Nanobody edits against a YafO family toxin

The target is a type II toxin-antitoxin system YafO family toxin from Pseudomonas.

Target sequence: MLPPYFGREAAYVRPQAAINAGLMHIHIAIPPTVFPEHRPQYDRTCPMGDPNGDAALVYTQGLYEEDRYSLIALLHPDAHARARRREIMDYLARVASRFRDKY

Starting nanobody, numbered sequentially along the chain: QVQLVESGGGLAQAGGSLRLSCAASGRTDSIRYMAWFRQPPGKEREFVAAGGRSMVRTYYADSVKGRFTISRDNAKNTVYLQMNSLKPEDTAVYYCAAARNPAYYQSELYDYWGQGTQVTVSS

Co-folded model of the target and the binder:
Amino acid sequence: MLPPYFGREAAYVRPQAAINAGLMHIHIAIPPTVFPEHRPQYDRTCPMGDPNGDAALVYTQGLYEEDRYSLIALLHPDAHARARRREIMDYLARVASRFRDKY
Amino acid sequence: QVQLVESGGGLAQAGGSLRLSCAASGRTDSIRYMAWFRQPPGKEREFVAAGGRSMVRTYYADSVKGRFTISRDNAKNTVYLQMNSLKPEDTAVYYCAAARNPAYYQSELYDYWGQGTQVTVSS
Repeated sequence: MLPPYFGREAAYVRPQAAINAGLMHIHIAIPPTVFPEHRPQYDRTCPMGDPNGDAALVYTQGLYEEDRYSLIALLHPDAHARARRREIMDYLARVASRFRDKY
Repeated sequence: QVQLVESGGGLAQAGGSLRLSCAASGRTDSIRYMAWFRQPPGKEREFVAAGGRSMVRTYYADSVKGRFTISRDNAKNTVYLQMNSLKPEDTAVYYCAAARNPAYYQSELYDYWGQGTQVTVSS
């Protein structure tokens, strides 16, 4: 069971390096932001136009060990805008790839 | 180079059950996620269920939770969708999909797709 401050899980769909590295994220409600409890997890996304309520925990899953994960970064504020920055995503993808080379 | 072939579709009555199979062949050791999607008549393709290689973590669309179960037989390189308590709105072409990387419900991240199998649920 996930804590109520965890939102929608998704893999990054760009850039290709992030896809190849299996870079994933989950939306996080940072106080005072909360997700409505009646909303299913897959529909818990950050409010449009609120950078301070826009947070994502970036992680990856092991290539060989599916139950091993690496927590790589918290993107905040304005997690969606940060994820559009190629230099940020390329760096995070490299970190993820090193983890997946081992695990 | 992975080929996916669905089977098990057909006609069912409301309240009934069907079990879909998806046999994978080729370079299957590269597959990390497998999923079922469906396309109802006149509608866009939608996510149904997904799971990783071990099926320890599985994901379902809200409309099918508690009724459908995804599972896998690694020895046969086959993924299944057990569909119980079928409803007329489950009528769709069901597609099997596979990805080399985590893909969850995001269809654009699935690398390989089957040709689909028709499921029709009458009232």

All structures and outcomes here are computed predictions, and none has been checked by experiment.

Round 1. What happens when the binder's CDR3 takes P102Y and L109M?

Prediction: The pair is strongly disfavored by the calculation. In the starting design, Pro102 rests against target Gly22 and Met24, and Leu109 against target Val13 and Ile19. The edited binder cannot be placed reliably. A tyrosine may crowd the proline's site or reshape the loop, but either edit could be responsible.

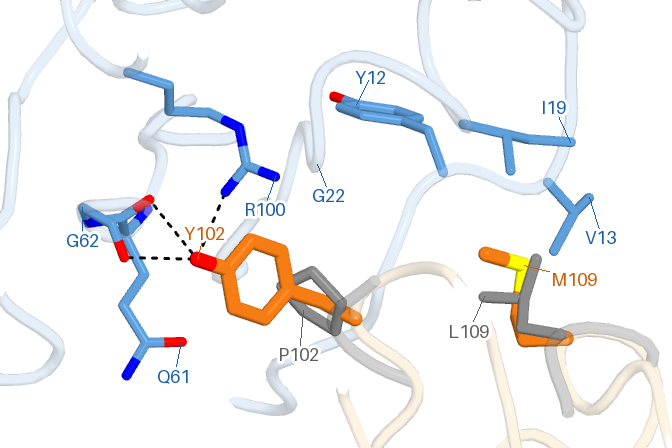
P102Y and L109M near target Val13, Ile19 and Gly22, with old side chains gray, new ones orange and target residues blue. Each close-up shows one of several predicted models, with close polar atoms joined by dashes; the text counts only contacts that most of the models share.

Round 2. How do Y105G and Q106E, also in CDR3, affect the starting design?

Prediction: Predicted binding is weaker, with no dependable pose. Binder Tyr105 originally lies against target Arg8 and hydrogen-bonds to it, while Gln106 contacts target Ala10 and Ala11 and bonds to the Ala11 backbone. The edits remove a ring and add a charge at once, so their effects cannot be separated.

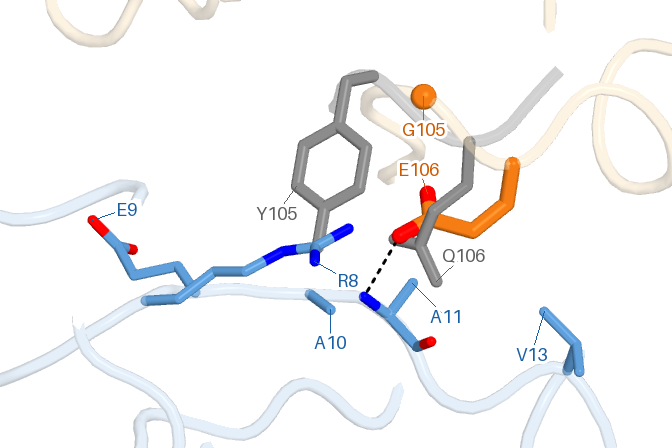
Y105G and Q106E beside target Arg8, Ala10 and Ala11.

Round 3. What does Q106E do alone?

Prediction: It is computed to be unfavorable, and the binder's placement is again uncertain. Glutamate has nearly the shape of glutamine but lacks its amide hydrogen-bond donor. It probably loses the bond to the target's Ala11 backbone while bringing a charge against nonpolar alanines.

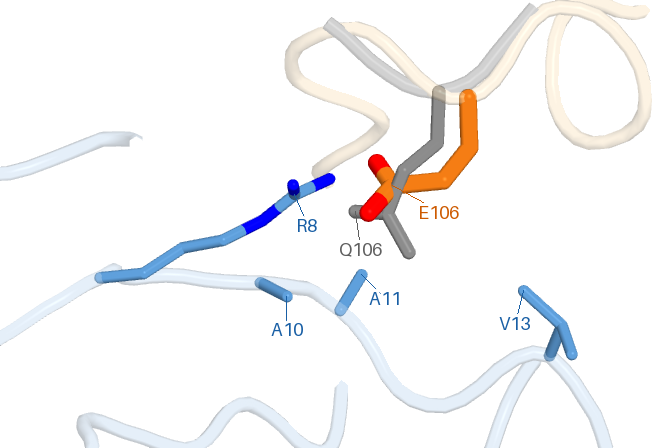
Q106E beside target Ala10, Ala11 and Val13.

Round 4. What comes of Y59R in the binder's CDR2?

Prediction: Predicted binding is essentially unchanged, and the edit is not kept. The tyrosine only grazes target Glu9, whereas arginine forms a salt bridge with it. Meanwhile binder Pro102 loses touch with target Gly22, and binder Tyr104 with target Ala10, which may cancel the gain.

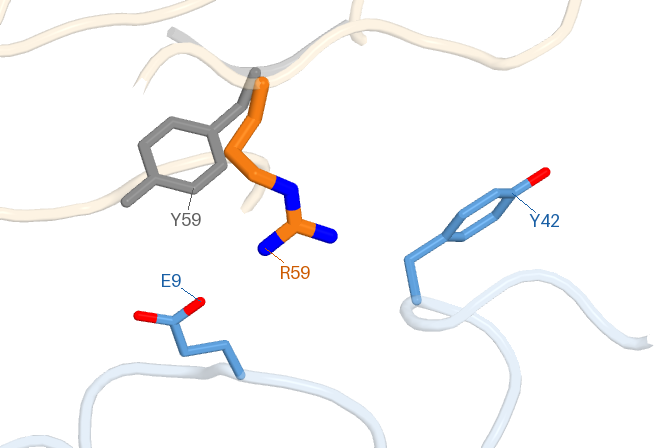
Y59R near target Glu9 and Tyr42.

Round 5. How does the binder respond to Y33S in CDR1 with R57A in CDR2?

Prediction: The predicted effect is negative, so the starting design remains the running best. Binder Tyr33 and Arg57 only brush target Gln61 and Tyr69, respectively, yet shortening both leaves no reliable pose. Such faint contacts do not readily explain the loss.

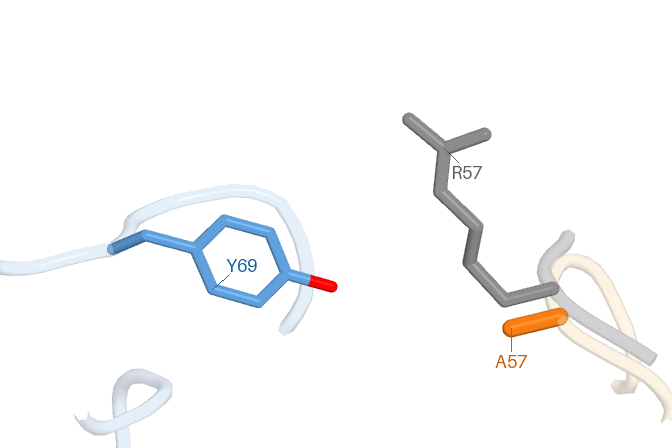
R57A near target Tyr69.

Round 6. What about R57W at the same CDR2 position?

Prediction: This edit is favored by the calculation and gives a new running best. Where arginine hardly reaches target Tyr69, tryptophan sits against target Gln61 and makes a backbone hydrogen bond to target Glu66. Neighboring binder Val56 gains its own backbone bond to Glu66 and contact with target Glu66 and Asp67. The broad, rigid ring may help seat the whole loop.

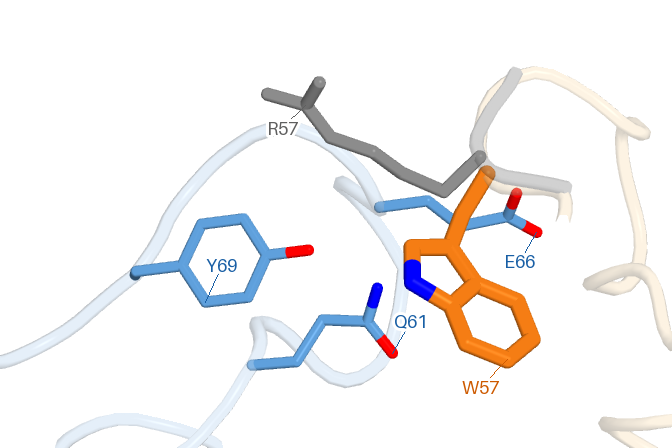
R57W near target Gln61, Glu66 and Tyr69, with the old binder laid onto the new pose.

Round 7. With Trp57 in place, what do S54G and V56K do in CDR2?

Prediction: Predicted binding is stronger, and both edits are carried forward. Gly54 loses serine's side-chain hydrogen bond to target Glu66 but keeps the backbone one. Lys56 retains valine's contacts with target Glu66 and Asp67. A backbone bond to Glu66 shifts from binder Trp57 to Met55, and binder Tyr33 settles against target Gln61. Positive charge beside acidic residues could help, as could a more flexible loop, but neither edit is tested alone.

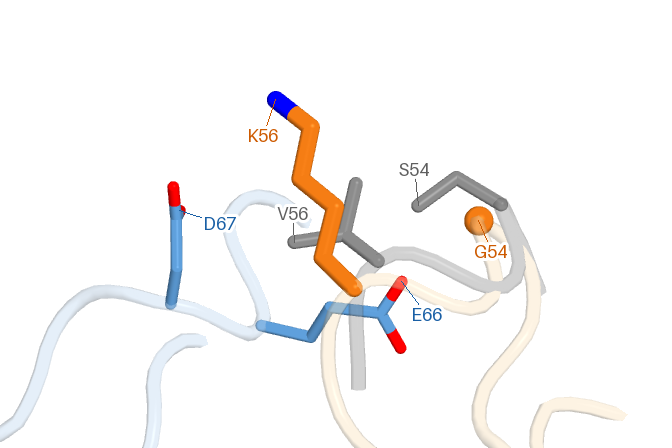
S54G and V56K beside target Glu66 and Asp67.

Round 8. What is the effect of Y104H in CDR3?

Prediction: It is computed to be highly unfavorable. Binder Tyr104 lies against target Glu9, Ala10 and Met24 and hydrogen-bonds to the target's Tyr59. Histidine keeps only the Glu9 and Met24 contacts, and binder Lys56 parts from target Asp67. The smaller, more polar ring seems to fill this partly nonpolar site poorly.

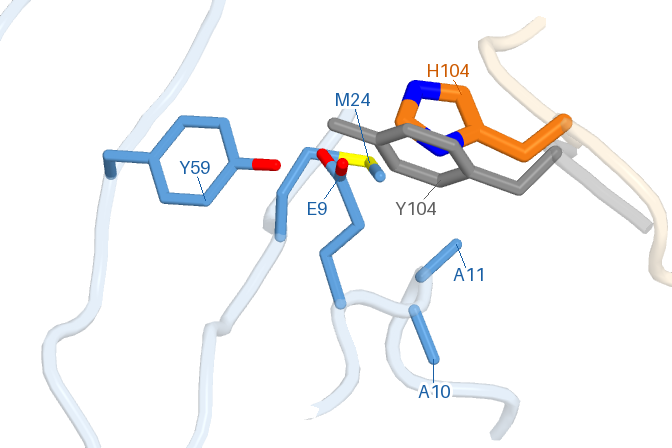
Y104H among target Glu9, Ala10, Met24 and Tyr59.

Round 9. How does R53K in CDR2 fare alongside Y104N and L109V in CDR3?

Prediction: Predicted binding is much weaker, and no trustworthy pose emerges. In the running best, Arg53 bonds through its backbone to target Glu66, Tyr104 fills the site by target Met24, and Leu109 meets target Val13 and Ile19. Shrinking both CDR3 side chains plausibly costs packing, though no single edit can be blamed.

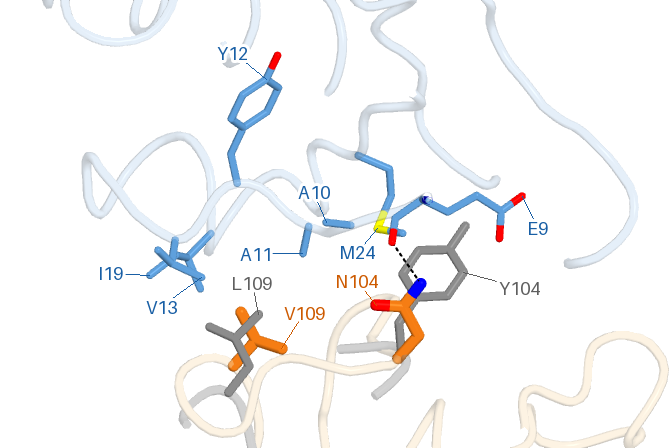
Y104N and L109V near target Glu9, Val13, Ile19 and Met24.

Round 10. What happens with Q106M in CDR3?

Prediction: The predicted effect is strongly negative, leaving the binder without a well-defined position. Methionine could in principle still cover target Ala10 and Ala11, but it cannot replace glutamine's hydrogen bond to the Ala11 backbone. Together with Q106E, this suggests that the amide itself matters.

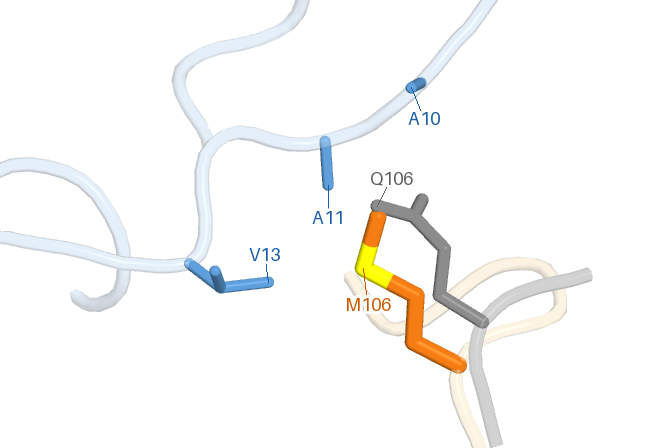
Q106M beside target Ala10, Ala11 and Val13.

Round 11. What follows from K56V in CDR2 plus P102F and Y105V in CDR3?

Prediction: The set is heavily disfavored by the calculation, and its contacts cannot be assigned. It removes the positive charge near target Asp67 and the proline against target Gly22 and Met24. Also gone is binder Tyr105, which by now touches target Arg8 and Ala10 and hydrogen-bonds to Arg8 and the Glu9 backbone. As in round 1, a bulky ring at position 102 is a suspect, but it is not isolated.

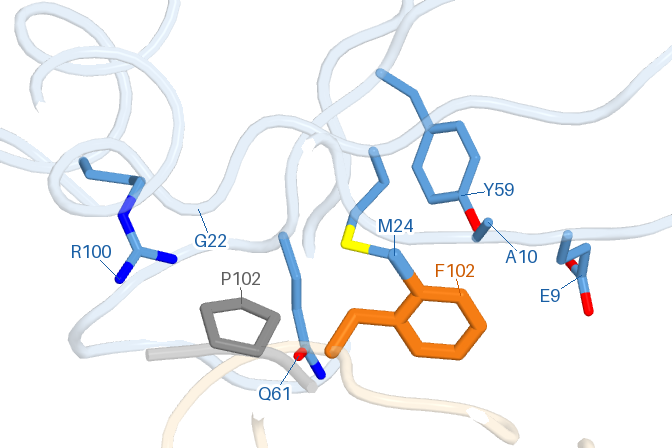
P102F near target Gly22, Met24 and Gln61.

Round 12. How do the adjacent CDR3 edits Y104I and Y105F work out?

Prediction: Predicted binding is far weaker. Ile104 still touches target Glu9 and Met24 but loses target Ala10 and the bond to target Tyr59. Phe105 stays against target Arg8 and Ala10 without tyrosine's hydrogen bonds. Binder Met55 and Lys56 lose their backbone bonds to target Glu66, and Tyr33 its packing against target Gln61. New contacts with target Tyr69, Tyr42 and Val13 apparently do not compensate.

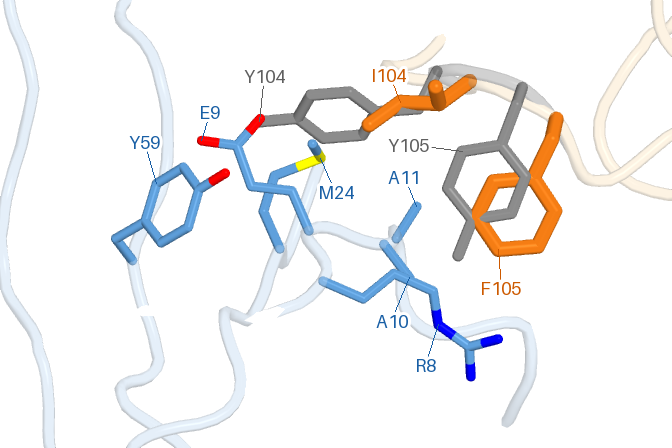
Y104I and Y105F near target Arg8, Glu9, Met24 and Tyr59.

Round 13. What does Y105F do by itself?

Prediction: The predicted effect is about neutral, and the running best stands. The ring keeps its place against target Arg8 and Ala10, so the lost hydrogen bonds look dispensable. Binder Trp57 regains its backbone bond to target Glu66, and Asn101 bonds to the target's Ile19 backbone. This points to Y104I, alone or in combination, as the liability in round 12.

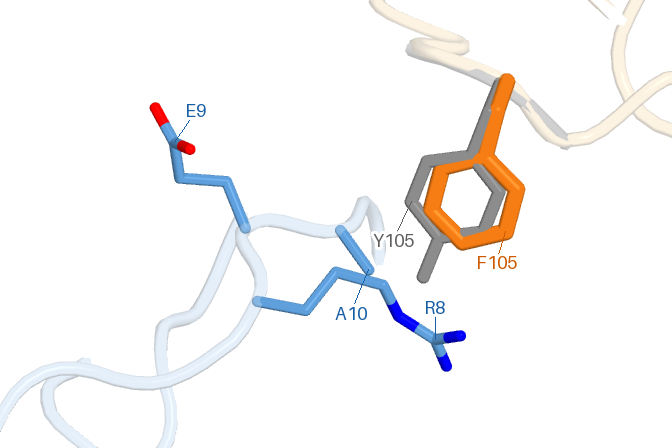
Y105F beside target Arg8, Glu9 and Ala10.

Round 14. What if Y105F comes with I31T in CDR1?

Prediction: This pair is computed to be favorable and joins the running best. Phe105 again lies against target Arg8 and Ala10, while neither residue at binder position 31 steadily touches the target. Binder Trp57 gains contact with target Met24 and a backbone bond to Glu66, Pro102 leaves target Gly22, and binder Arg32 approaches the similarly charged target Arg100. Comparison with round 13 suggests that I31T makes the difference, perhaps through loop shape, but the contacts do not show how.

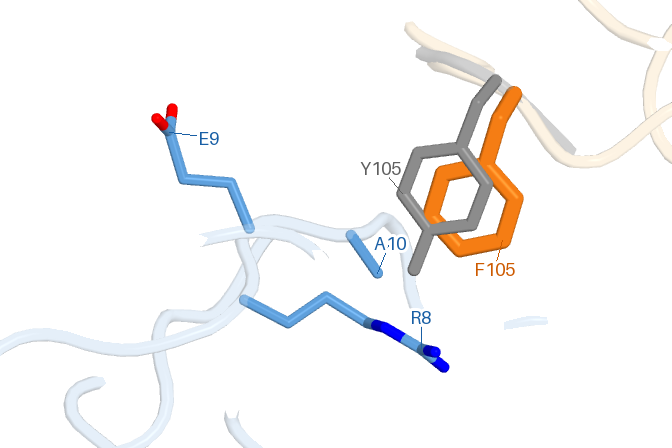
Y105F with target Arg8, Glu9 and Ala10.

Round 15. What is the result of R32Q in CDR1 and R53G in CDR2?

Prediction: The calculation strongly disfavors the pair and yields no settled pose. Binder Arg32 leans on target Leu63, and Arg53 makes a backbone bond to target Glu66. Any relief of repulsion from target Arg100 appears outweighed, perhaps by lost packing or by glycine loosening CDR2.

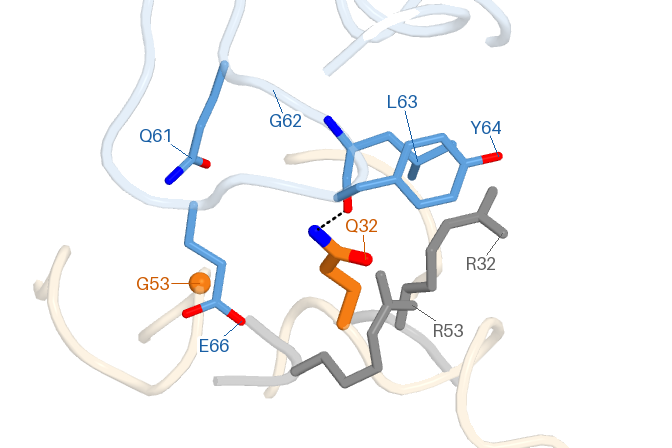
R32Q and R53G near target Leu63, Tyr64 and Glu66.

Round 16. How do G54K and Y59K in CDR2 combine with Y104I in CDR3?

Prediction: The predicted effect is positive, and all three are kept. Lys54 retains the backbone bond to target Glu66, lies against that residue and adds a hydrogen bond to the target's Tyr64 backbone. Lys59 turns simple contact with target Glu9 into a salt bridge. Ile104 keeps target Glu9 and Met24 but gives up Ala10, Ala11 and the bond to target Tyr59. Binder Trp57 leaves target Met24 and bonds to Gln61, against which binder Tyr33 no longer packs. Given round 12, the lysines may be offsetting a cost of isoleucine, though their shares are unknown.

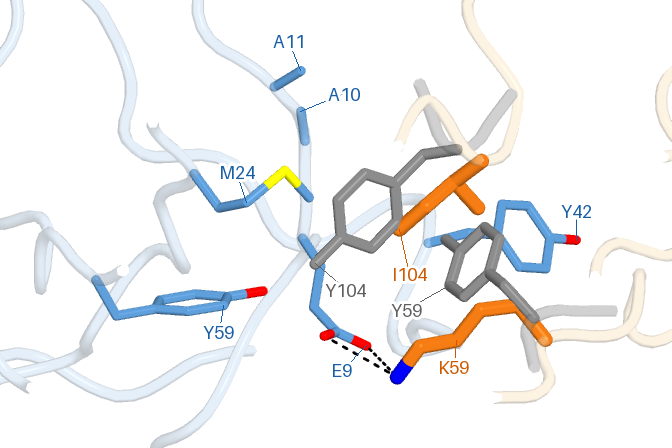
Y104I and Y59K near target Glu9, Met24, Tyr42 and Tyr59.

Round 17. What do Y33F in CDR1 and L109A in CDR3 bring?

Prediction: They are computed to be very unfavorable and are dropped. Phe33 touches target Gln61 but cannot make tyrosine's hydrogen bond to it. Ala109 scarcely reaches target Val13, where leucine covers both Val13 and Ile19. Binder framework residue Asp62 also loses target Tyr42, and Arg32 moves away from target Arg100. Uncovering the hydrophobic patch is a likely cost, but the lost hydrogen bond may matter too.

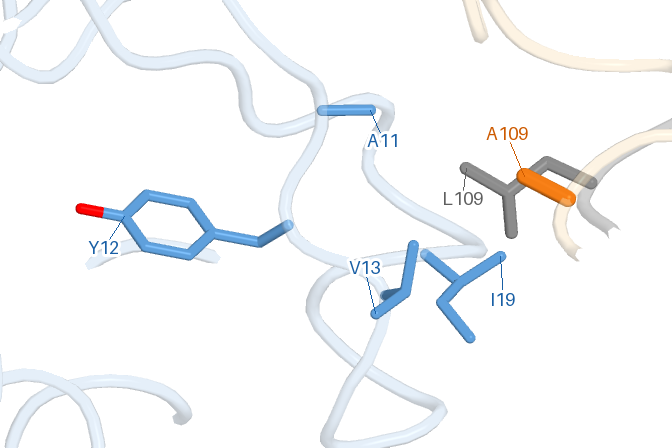
L109A near target Val13 and Ile19.

The best design overall comes from round 16, with predicted binding far stronger than at the start and a confidently modelled interface. Relative to the start, it carries I31T, S54K, V56K, R57W, Y59K, Y104I and Y105F.

Final sequence: QVQLVESGGGLAQAGGSLRLSCAASGRTDSTRYMAWFRQPPGKEREFVAAGGRKMKWTKYADSVKGRFTISRDNAKNTVYLQMNSLKPEDTAVYYCAAARNPAIFQSELYDYWGQGTQVTVSS

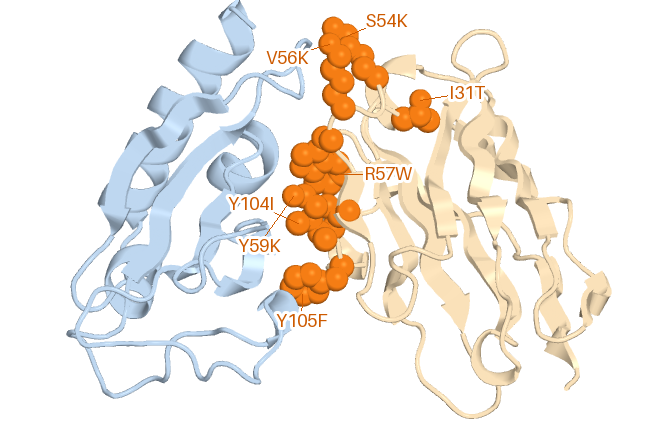
The final complex, with the target pale blue, the binder pale orange and side chains that differ from the start as orange spheres.

What does this target want from a binder? The predictions favor a CDR2 whose backbone, from Arg53 to Trp57, hydrogen-bonds to target Glu66, with tryptophan at 57 against target Gln61. They also favor designs with lysines at binder positions 54, 56 and 59, facing target Glu66, Asp67 and Glu9. Each lysine arrives with other edits, however, and Y59R shows that a new salt bridge need not improve predicted binding.

In CDR3, the predictions favor glutamine at 106 for the target's Ala11 backbone, an aromatic ring at 105 against target Arg8 and Ala10, leucine at 109 over target Val13 and Ile19, and proline at 102 beside target Met24. Position 104 suits tyrosine, with isoleucine favored only in the design that also gains Lys54 and Lys59. In CDR1, the favored design has Thr31 and keeps Arg32 on target Leu63 and Tyr33 on target Gln61.

The edits most clearly disfavored by the calculation are glutamate or methionine at binder position 106 and histidine at 104. On the weaker evidence of combined edits, the predictions also argue against bulky rings at 102, smaller side chains at 105 or 109, replacing Tyr33, and removing Arg32 and Arg53 together.